A tyrosine on a helix, with two neighboring glutamates close by, gave this site its character: one broad aromatic ring beside concentrated negative charge. Around it lay loops carrying leucine, valine and proline, and a further stretch of acidic residues. The target was a lysophospholipase L1-like esterase from Eubacteriales, and the binder was a nanobody. Everything below about structure and binding was computed, a set of plausible estimates that no experiment has tested.

Target sequence: MKIVAMGDSLTEGYPYTRKESWVTYLEQELGCEMLNKGINGNLTRDMARRFKRDVLAFNPTHATILGGTNDAYAGYPLESVSSNLLEMVTMCQERGIIPILGMPIPILVPEEEALLSQYRNWVNDFAQSNGLIKLDFYTPFQKRVEADGGLGLYADEVHPNITGYQFMGEIASQELKAFLK

Starting nanobody: QVQLVESGGGSVQAGGSLRLSCAASGQTGSIYRMGWFRQAPGKEREGVAALYWDDGKTYYADSVKGRFTVSLDNAKNTVYLQMNSLKPEDTALYYCAASLKREDKKEKPPYAQYWGQGTQVTVSA

Structure prediction before any mutation:
Amino acid sequence: MKIVAMGDSLTEGYPYTRKESWVTYLEQELGCEMLNKGINGNLTRDMARRFKRDVLAFNPTHATILGGTNDAYAGYPLESVSSNLLEMVTMCQERGIIPILGMPIPILVPEEEALLSQYRNWVNDFAQSNGLIKLDFYTPFQKRVEADGGLGLYADEVHPNITGYQFMGEIASQELKAFLK
Amino acid sequence: QVQLVESGGGSVQAGGSLRLSCAASGQTGSIYRMGWFRQAPGKEREGVAALYWDDGKTYYADSVKGRFTVSLDNAKNTVYLQMNSLKPEDTALYYCAASLKREDKKEKPPYAQYWGQGTQVTVSA
């Protein structure tokens, strides 16, 4: 089993290195090869444009797709983001790669979070309607944000701290272990 | 642009009190949230307290609830951290941070956060 993690800074592990990313935690927990293809600052269109090179070329069994945070900050409409996500899912399905759709953690900036929430709602509905695997980072993080304003899990208004990346890894491990029996 | 200057750090005995200040200058009208963070030697930086500028809502880390209070003086653009019942475990370099609203949503990277230089707090047994 080989998993490629496609994403932005939240996959790359910013503001730290890839060693601190949830991807490294998950690789250790699953004992399978994982490739971290997160790139800081990527929009969903950037992810889609490099998907062949960074995902398909490695012929993985699964690919996680976690994006939209930068799109929300830039103010892109839902139809732009959803089109890019659909393109990546389609590329996975044409190659027999199992796509896993990530629902991003909250942004602590209300205007950007409102738009990101629209993207998450689309991801949730699309995955459910098509029988696709969801990786829901949002729900557990939002519970913590409501309790402590993000102080325990965030390094800034957008990015997890080390504890936050470990928590993302725990969420992903729990959900994927159940899937992989 | 925003500049943040912390002050009020120092040494105290356990059980003592200190008040930290974080004065904001520059384009302060865009601030929506300010927070206090701390970092002890050999540990990762952790959030201590946060305050939302618009509604005044405050948050605290579990380790400081009931002992620390964050407040805002709008006239001075200054956030305070009142630290009571200090413990040796509170020894750290304390940072102030401000999160700003953005007007241009098409730029990368999409976030703006400013940090102060830090002020040392040392609590002796």

Residues were numbered sequentially along each chain. The landmark tyrosine was target Tyr73, and its acidic neighbors were Glu111 and Glu112. In the starting model, the binder's CDR3 covered this region: Lys105 formed a salt bridge with target Glu111, while Pro110 and Tyr111 packed against Tyr73. CDR1 worked on the loops, where binder Tyr32 packed on Val109 and hydrogen-bonded to Glu157, and binder Arg33 hydrogen-bonded to the backbone of Gly149. CDR2 added Ala50 against Leu151 and Tyr59 against Asp148 and Gly149. This design was the first incumbent.

The first mutant carried K108H, in CDR3 of the binder. It was predicted to be neutral, and the incumbent stayed. Lys108 had made no lasting contact with the target, and neither did His108, which probably explains the indifference. Small shifts appeared elsewhere: binder Tyr32 reached Leu108, and framework Glu44 hydrogen-bonded to target Tyr16.

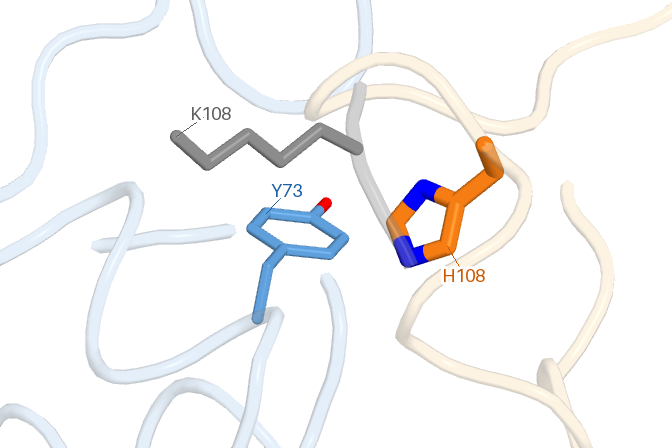
K108H in close-up, with the old side chain gray, the new one orange and target Tyr73 blue. Throughout, dashed lines are the polar contacts of just the one model drawn; the text goes by what most predictions agree on, which may be fewer bonds.

Next came K106G, also in CDR3. Predicted affinity rose, and the mutant became the incumbent. Lys106 had only grazed target Tyr73 and Ala74, and Gly106 kept a faint touch on Ala74. Meanwhile binder Arg102 now packed on Glu112, although Tyr32 lost its hydrogen bond to Glu157. A likely reading is that a long side chain was doing little here and its removal let the loop settle better.

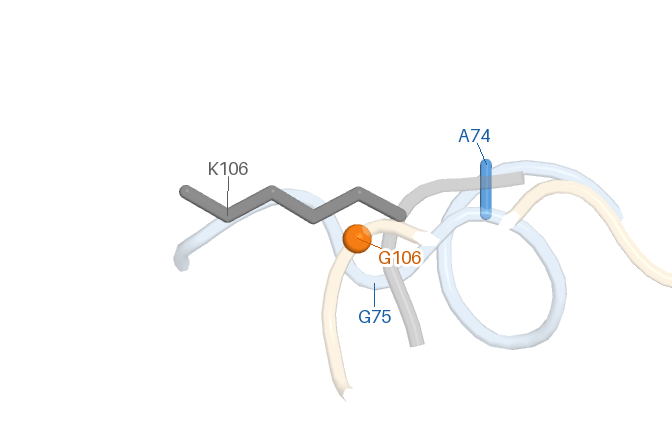
K106G in close-up, with target Ala74 and Gly75.

K101S shortened another CDR3 lysine. This mutant scored below the incumbent and was set aside. Lys101 had sat at the edge of contact with target Glu111, and Ser101 had no steady contact at all. Losing a positive charge near an acidic residue plausibly accounts for the predicted drop.

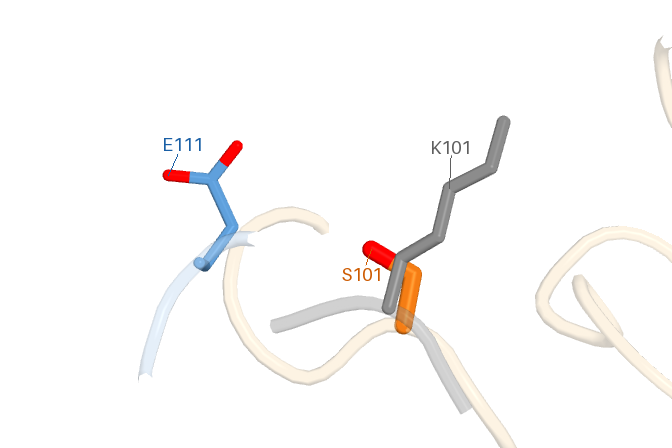
K101S in close-up, with target Glu111.

L100T exchanged a greasy CDR3 side chain for a smaller, polar one. The mutation was predicted to be deleterious, so the incumbent was kept. Leu100 had made a marginal contact with target Val109, and Thr100 made none that lasted. The loss of nonpolar surface beside a valine is a reasonable, if modest, explanation.

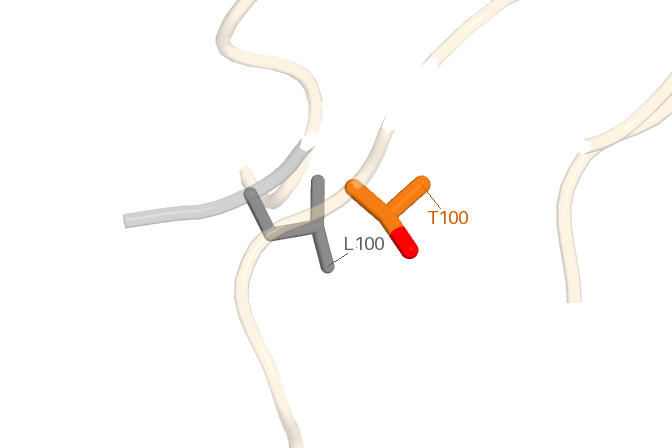
L100T in close-up, where no target residue lies near enough to be drawn.

Attention then moved to Arg102 in CDR3, whose side chain hydrogen-bonded to the backbone of target Tyr73 and packed on Tyr73 and Glu112. R102K was predicted to be neutral, and the incumbent remained in place. Lys102 came only loosely near Glu111, so much of the direct contact was gone, yet binder Tyr32 regained its hydrogen bond to Glu157. Retaining a positive charge near the glutamates may have offset the lost contacts.

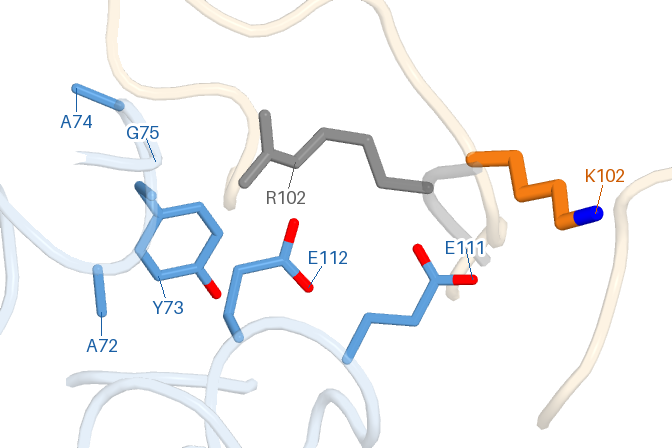
R102K in close-up, with target Ala72, Tyr73, Ala74, Gly75, Glu111 and Glu112.

R102T tested the same position with a short, uncharged side chain. The change was predicted to destabilize the complex and was not carried forward. Arginine's hydrogen bond and packing gave way to slight contacts with target Glu111 and Glu112. Thr102 was polar but had neither the charge nor the length of arginine, a loss that fits the lower predicted affinity.

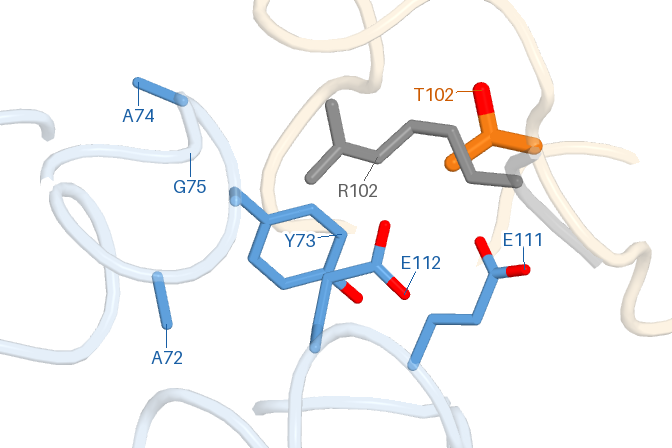
R102T in close-up, with target Ala72, Tyr73, Ala74, Gly75, Glu111 and Glu112.

With R102I, the side chain at that position became wholly nonpolar. The mutant scored far below the incumbent, which was retained. No reliable placement on the target was predicted, so contacts for Ile102 could not be read. An uncharged, nonpolar side chain was probably a poor partner for the two glutamates.

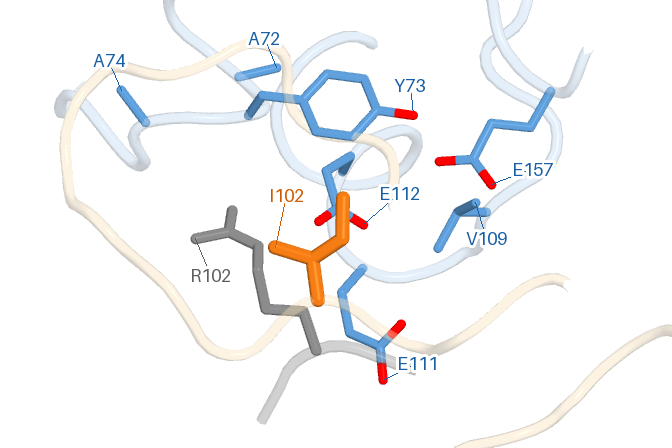
R102I laid onto the earlier pose, with target Ala72, Tyr73, Ala74, Val109, Glu111, Glu112 and Glu157.

G106F put a large aromatic ring where the incumbent had glycine. Predicted affinity fell, and glycine was kept. The ring did pack on target Ala74, and binder Tyr111 gained packing on Glu157, but Arg102 no longer packed on Glu112. The new contacts evidently did not compensate, perhaps because so bulky a residue crowded this part of the loop.

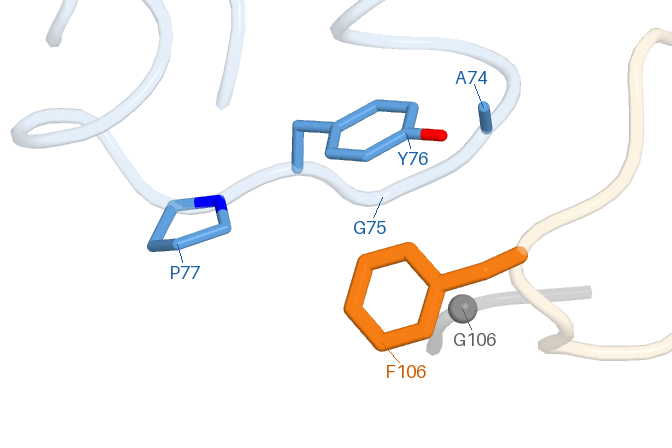
G106F in close-up, with target Ala74, Gly75, Tyr76 and Pro77.

Y32N replaced the CDR1 tyrosine with a smaller polar residue. It was predicted to stabilize the complex by a large margin, and the mutant became the incumbent. Tyr32 had been packing on target Pro110, whereas Asn32 packed on Val109. Nearby, binder Arg33 gained packing on Leu108, and the side chain of binder Tyr52 formed a hydrogen bond to the Leu108 backbone. A smaller residue may have made room for those neighbors.

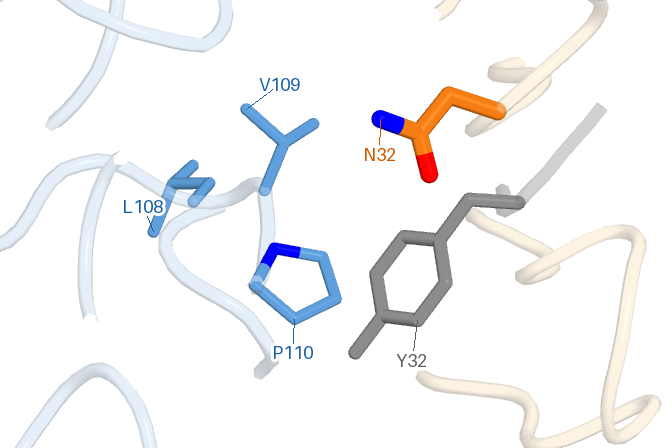
Y32N in close-up, with target Leu108, Val109 and Pro110.

N32A trimmed position 32 further. This too was predicted to be beneficial, and Ala32 was carried forward in the new incumbent. Alanine only brushed target Val109 and Pro110, less than asparagine had done. Elsewhere, binder Ser99 packed on Glu157, and the backbone of binder Arg102 hydrogen-bonded to Glu112. The small, nonpolar side chain plausibly suited the space near valine and proline without needing a polar partner.

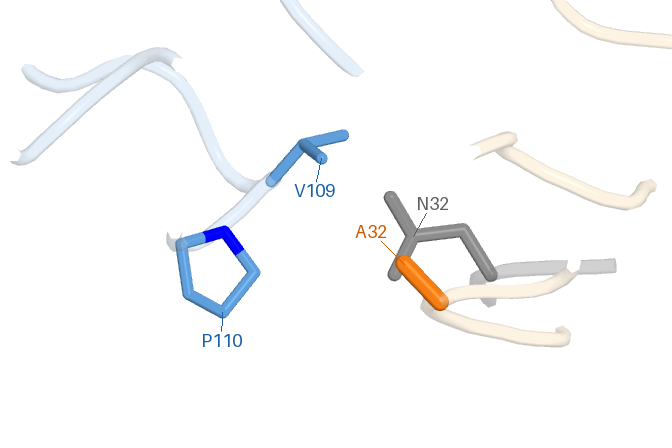
N32A in close-up, with target Val109 and Pro110.

R102K was then repeated in this changed background. The result was again predicted to be neutral, and Arg102 stayed. The arginine had packed on target Tyr73, Gly75 and Glu112, besides its backbone hydrogen bond to Glu112; Lys102 packed on Glu111 instead. Binder Pro109 gained packing on Tyr73, while Tyr52 lost its packing on Pro110. As before, the shared positive charge offers a simple reason why the two residues were predicted to be near equals.

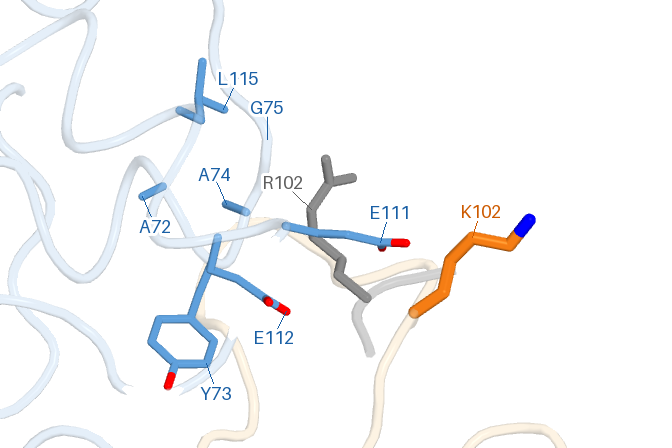
R102K in the later background, with target Ala72, Tyr73, Ala74, Gly75, Glu111, Glu112 and Leu115.

R33T cut back the CDR1 arginine. It was predicted to be strongly deleterious, and the incumbent stood. Arg33 had packed on target Leu108 and hydrogen-bonded through its side chain to the Gly149 backbone. The threonine mutant had no dependable predicted pose, so its contacts could not be compared. Threonine is much shorter and uncharged, and probably could not do the arginine's work.

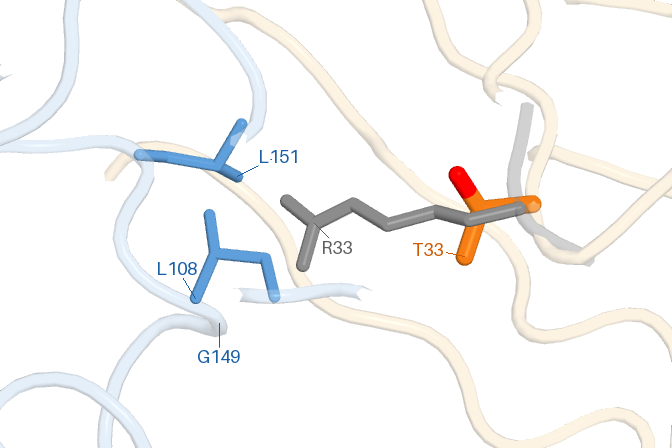
R33T laid onto the earlier pose, with target Leu108, Gly149 and Leu151.

K108R returned to the CDR3 position first tried as histidine. Predicted affinity was essentially unchanged, and the incumbent kept its lysine. Neither Lys108 nor Arg108 held a steady contact with the target. With charge preserved and no interaction at stake, a neutral prediction is easy to accept.

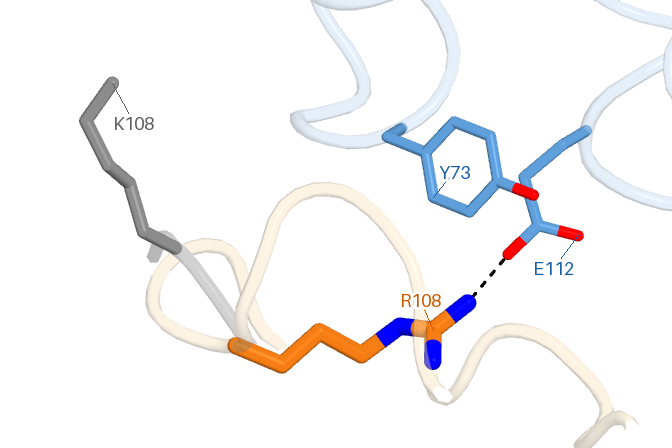
K108R in close-up, with target Tyr73 and Glu112.

Y52L removed the aromatic ring from a CDR2 position. The mutant scored below the incumbent and was dropped. Tyr52 had hydrogen-bonded to the backbone of target Leu108 and packed on Pro110; Leu52 merely skimmed Leu108. Binder Ser99 also lost its hydrogen bond to Glu157. Leucine is nonpolar but cannot replace the tyrosine's side-chain hydrogen bond, which probably contributed to the predicted loss.

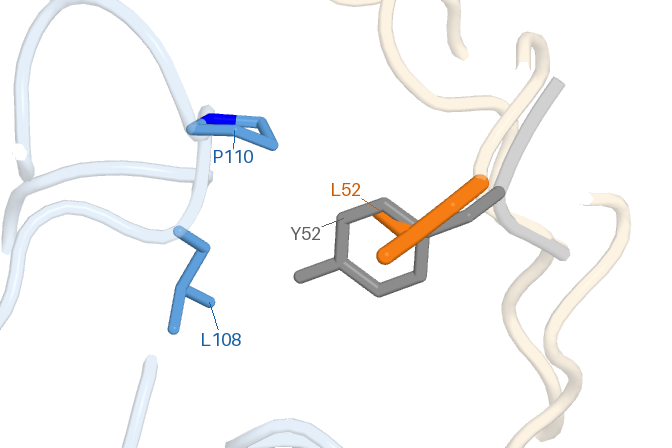
Y52L in close-up, with target Leu108 and Pro110.

Y111V shortened a CDR3 side chain that packed on the landmark Tyr73. It was predicted to be neutral, leaving the incumbent in place. Val111 had no steady contact with the target, so the ring-to-ring packing vanished without a predicted penalty. The contacts do not explain why; they show only that this visible interaction was not clearly valuable in the model.

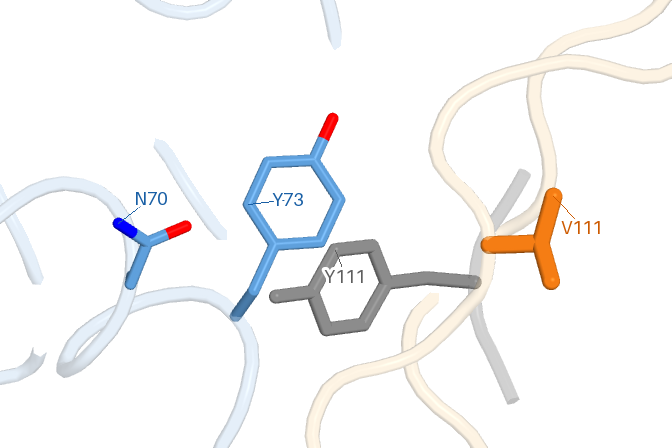
Y111V in close-up, with target Asn70 and Tyr73.

Q113R introduced positive charge at a CDR3 position facing acidic residues. Predicted affinity fell, and Gln113 was retained. On paper the contacts improved: Arg113 kept packing on target Asp156, hydrogen-bonded to the Ala155 backbone and formed a salt bridge with Glu157. Binder Arg33 also formed a salt bridge with Glu157. The contact list does not account for the decline, and it warns against counting charge pairs as guaranteed gains.

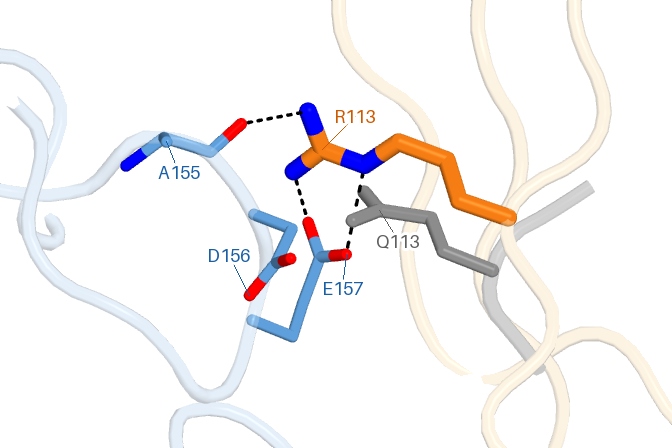
Q113R in close-up, with target Ala155, Asp156 and Glu157.

A50N enlarged a small CDR2 residue and made it polar. The mutation was predicted to destabilize the complex severely, and alanine stayed. Ala50 had lightly touched target Leu151, while Asn50 packed on it and hydrogen-bonded to the Gly149 backbone. However, binder Arg33 lost its own hydrogen bond to that backbone and packed on Glu157 instead. The larger side chain may have displaced a more useful arginine contact.

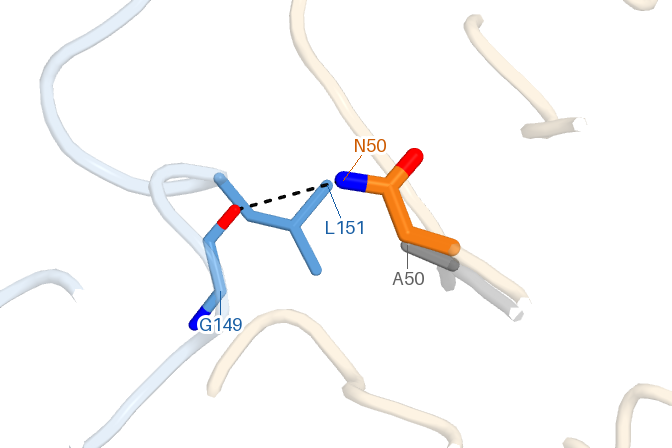
A50N in close-up, with target Gly149 and Leu151.

Y52W kept an aromatic ring at position 52 but made it larger. The mutant scored far below the incumbent, which was again retained. Trp52 packed on target Leu108 and Pro110, yet the hydrogen bond to the Leu108 backbone was gone. Binder Tyr59 gained packing on Ala147, and Pro109 on Tyr73. Added packing did not rescue the prediction; the lost hydrogen bond and the extra bulk are both plausible causes.

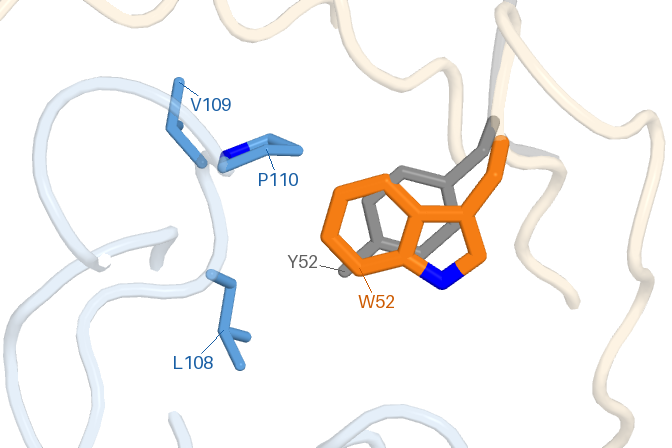
Y52W in close-up, with target Leu108, Val109 and Pro110.

The best design was therefore the incumbent carrying Ala32 and Gly106, predicted to bind far better than the starting nanobody.

Final nanobody: QVQLVESGGGSVQAGGSLRLSCAASGQTGSIARMGWFRQAPGKEREGVAALYWDDGKTYYADSVKGRFTVSLDNAKNTVYLQMNSLKPEDTALYYCAASLKREDKGEKPPYAQYWGQGTQVTVSA

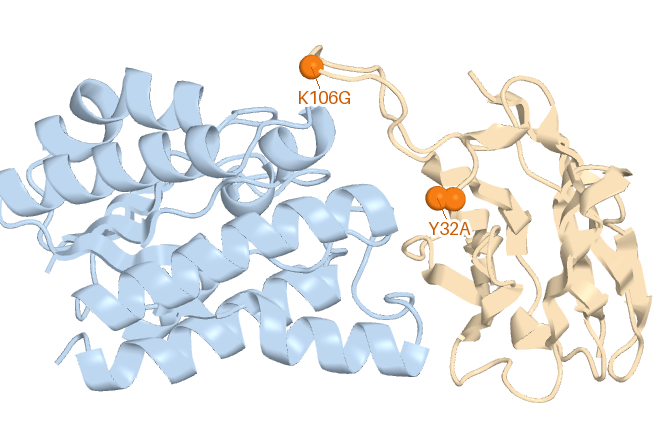
The whole final complex, with the target pale blue, the binder pale orange and the side chains that differ from the start shown as orange spheres.

For this target, the predictions favored a positively charged side chain at binder position 102, close to Tyr73, Glu111 and Glu112. Arginine and lysine were near equals there, threonine was worse and isoleucine much worse. Lysine at 101 was also preferred to serine, and leucine at 100 to threonine, though both contacts were slight.

On the loop side, the predictions favored arginine at 33, reaching Leu108 and the Gly149 backbone, and tyrosine at 52, combining a hydrogen bond to the Leu108 backbone with packing on Pro110. Neither leucine nor the larger tryptophan replaced that tyrosine well. Small residues were favored at three places: alanine at 32, alanine at 50 and glycine at 106. Bulk at 106 or 50 was predicted to hurt even when it added contacts.

Position 108 tolerated histidine or arginine, and 111 tolerated valine, so neither appeared to carry the interface. At 113, glutamine was preferred to arginine despite the acidic surroundings, for reasons the contacts left open. The predictions thus favor matching charge to the glutamates near Tyr73, preserving Arg33 and Tyr52, and keeping their surroundings uncrowded, while avoiding nonpolar residues at 102 and added bulk chosen only to gain contacts.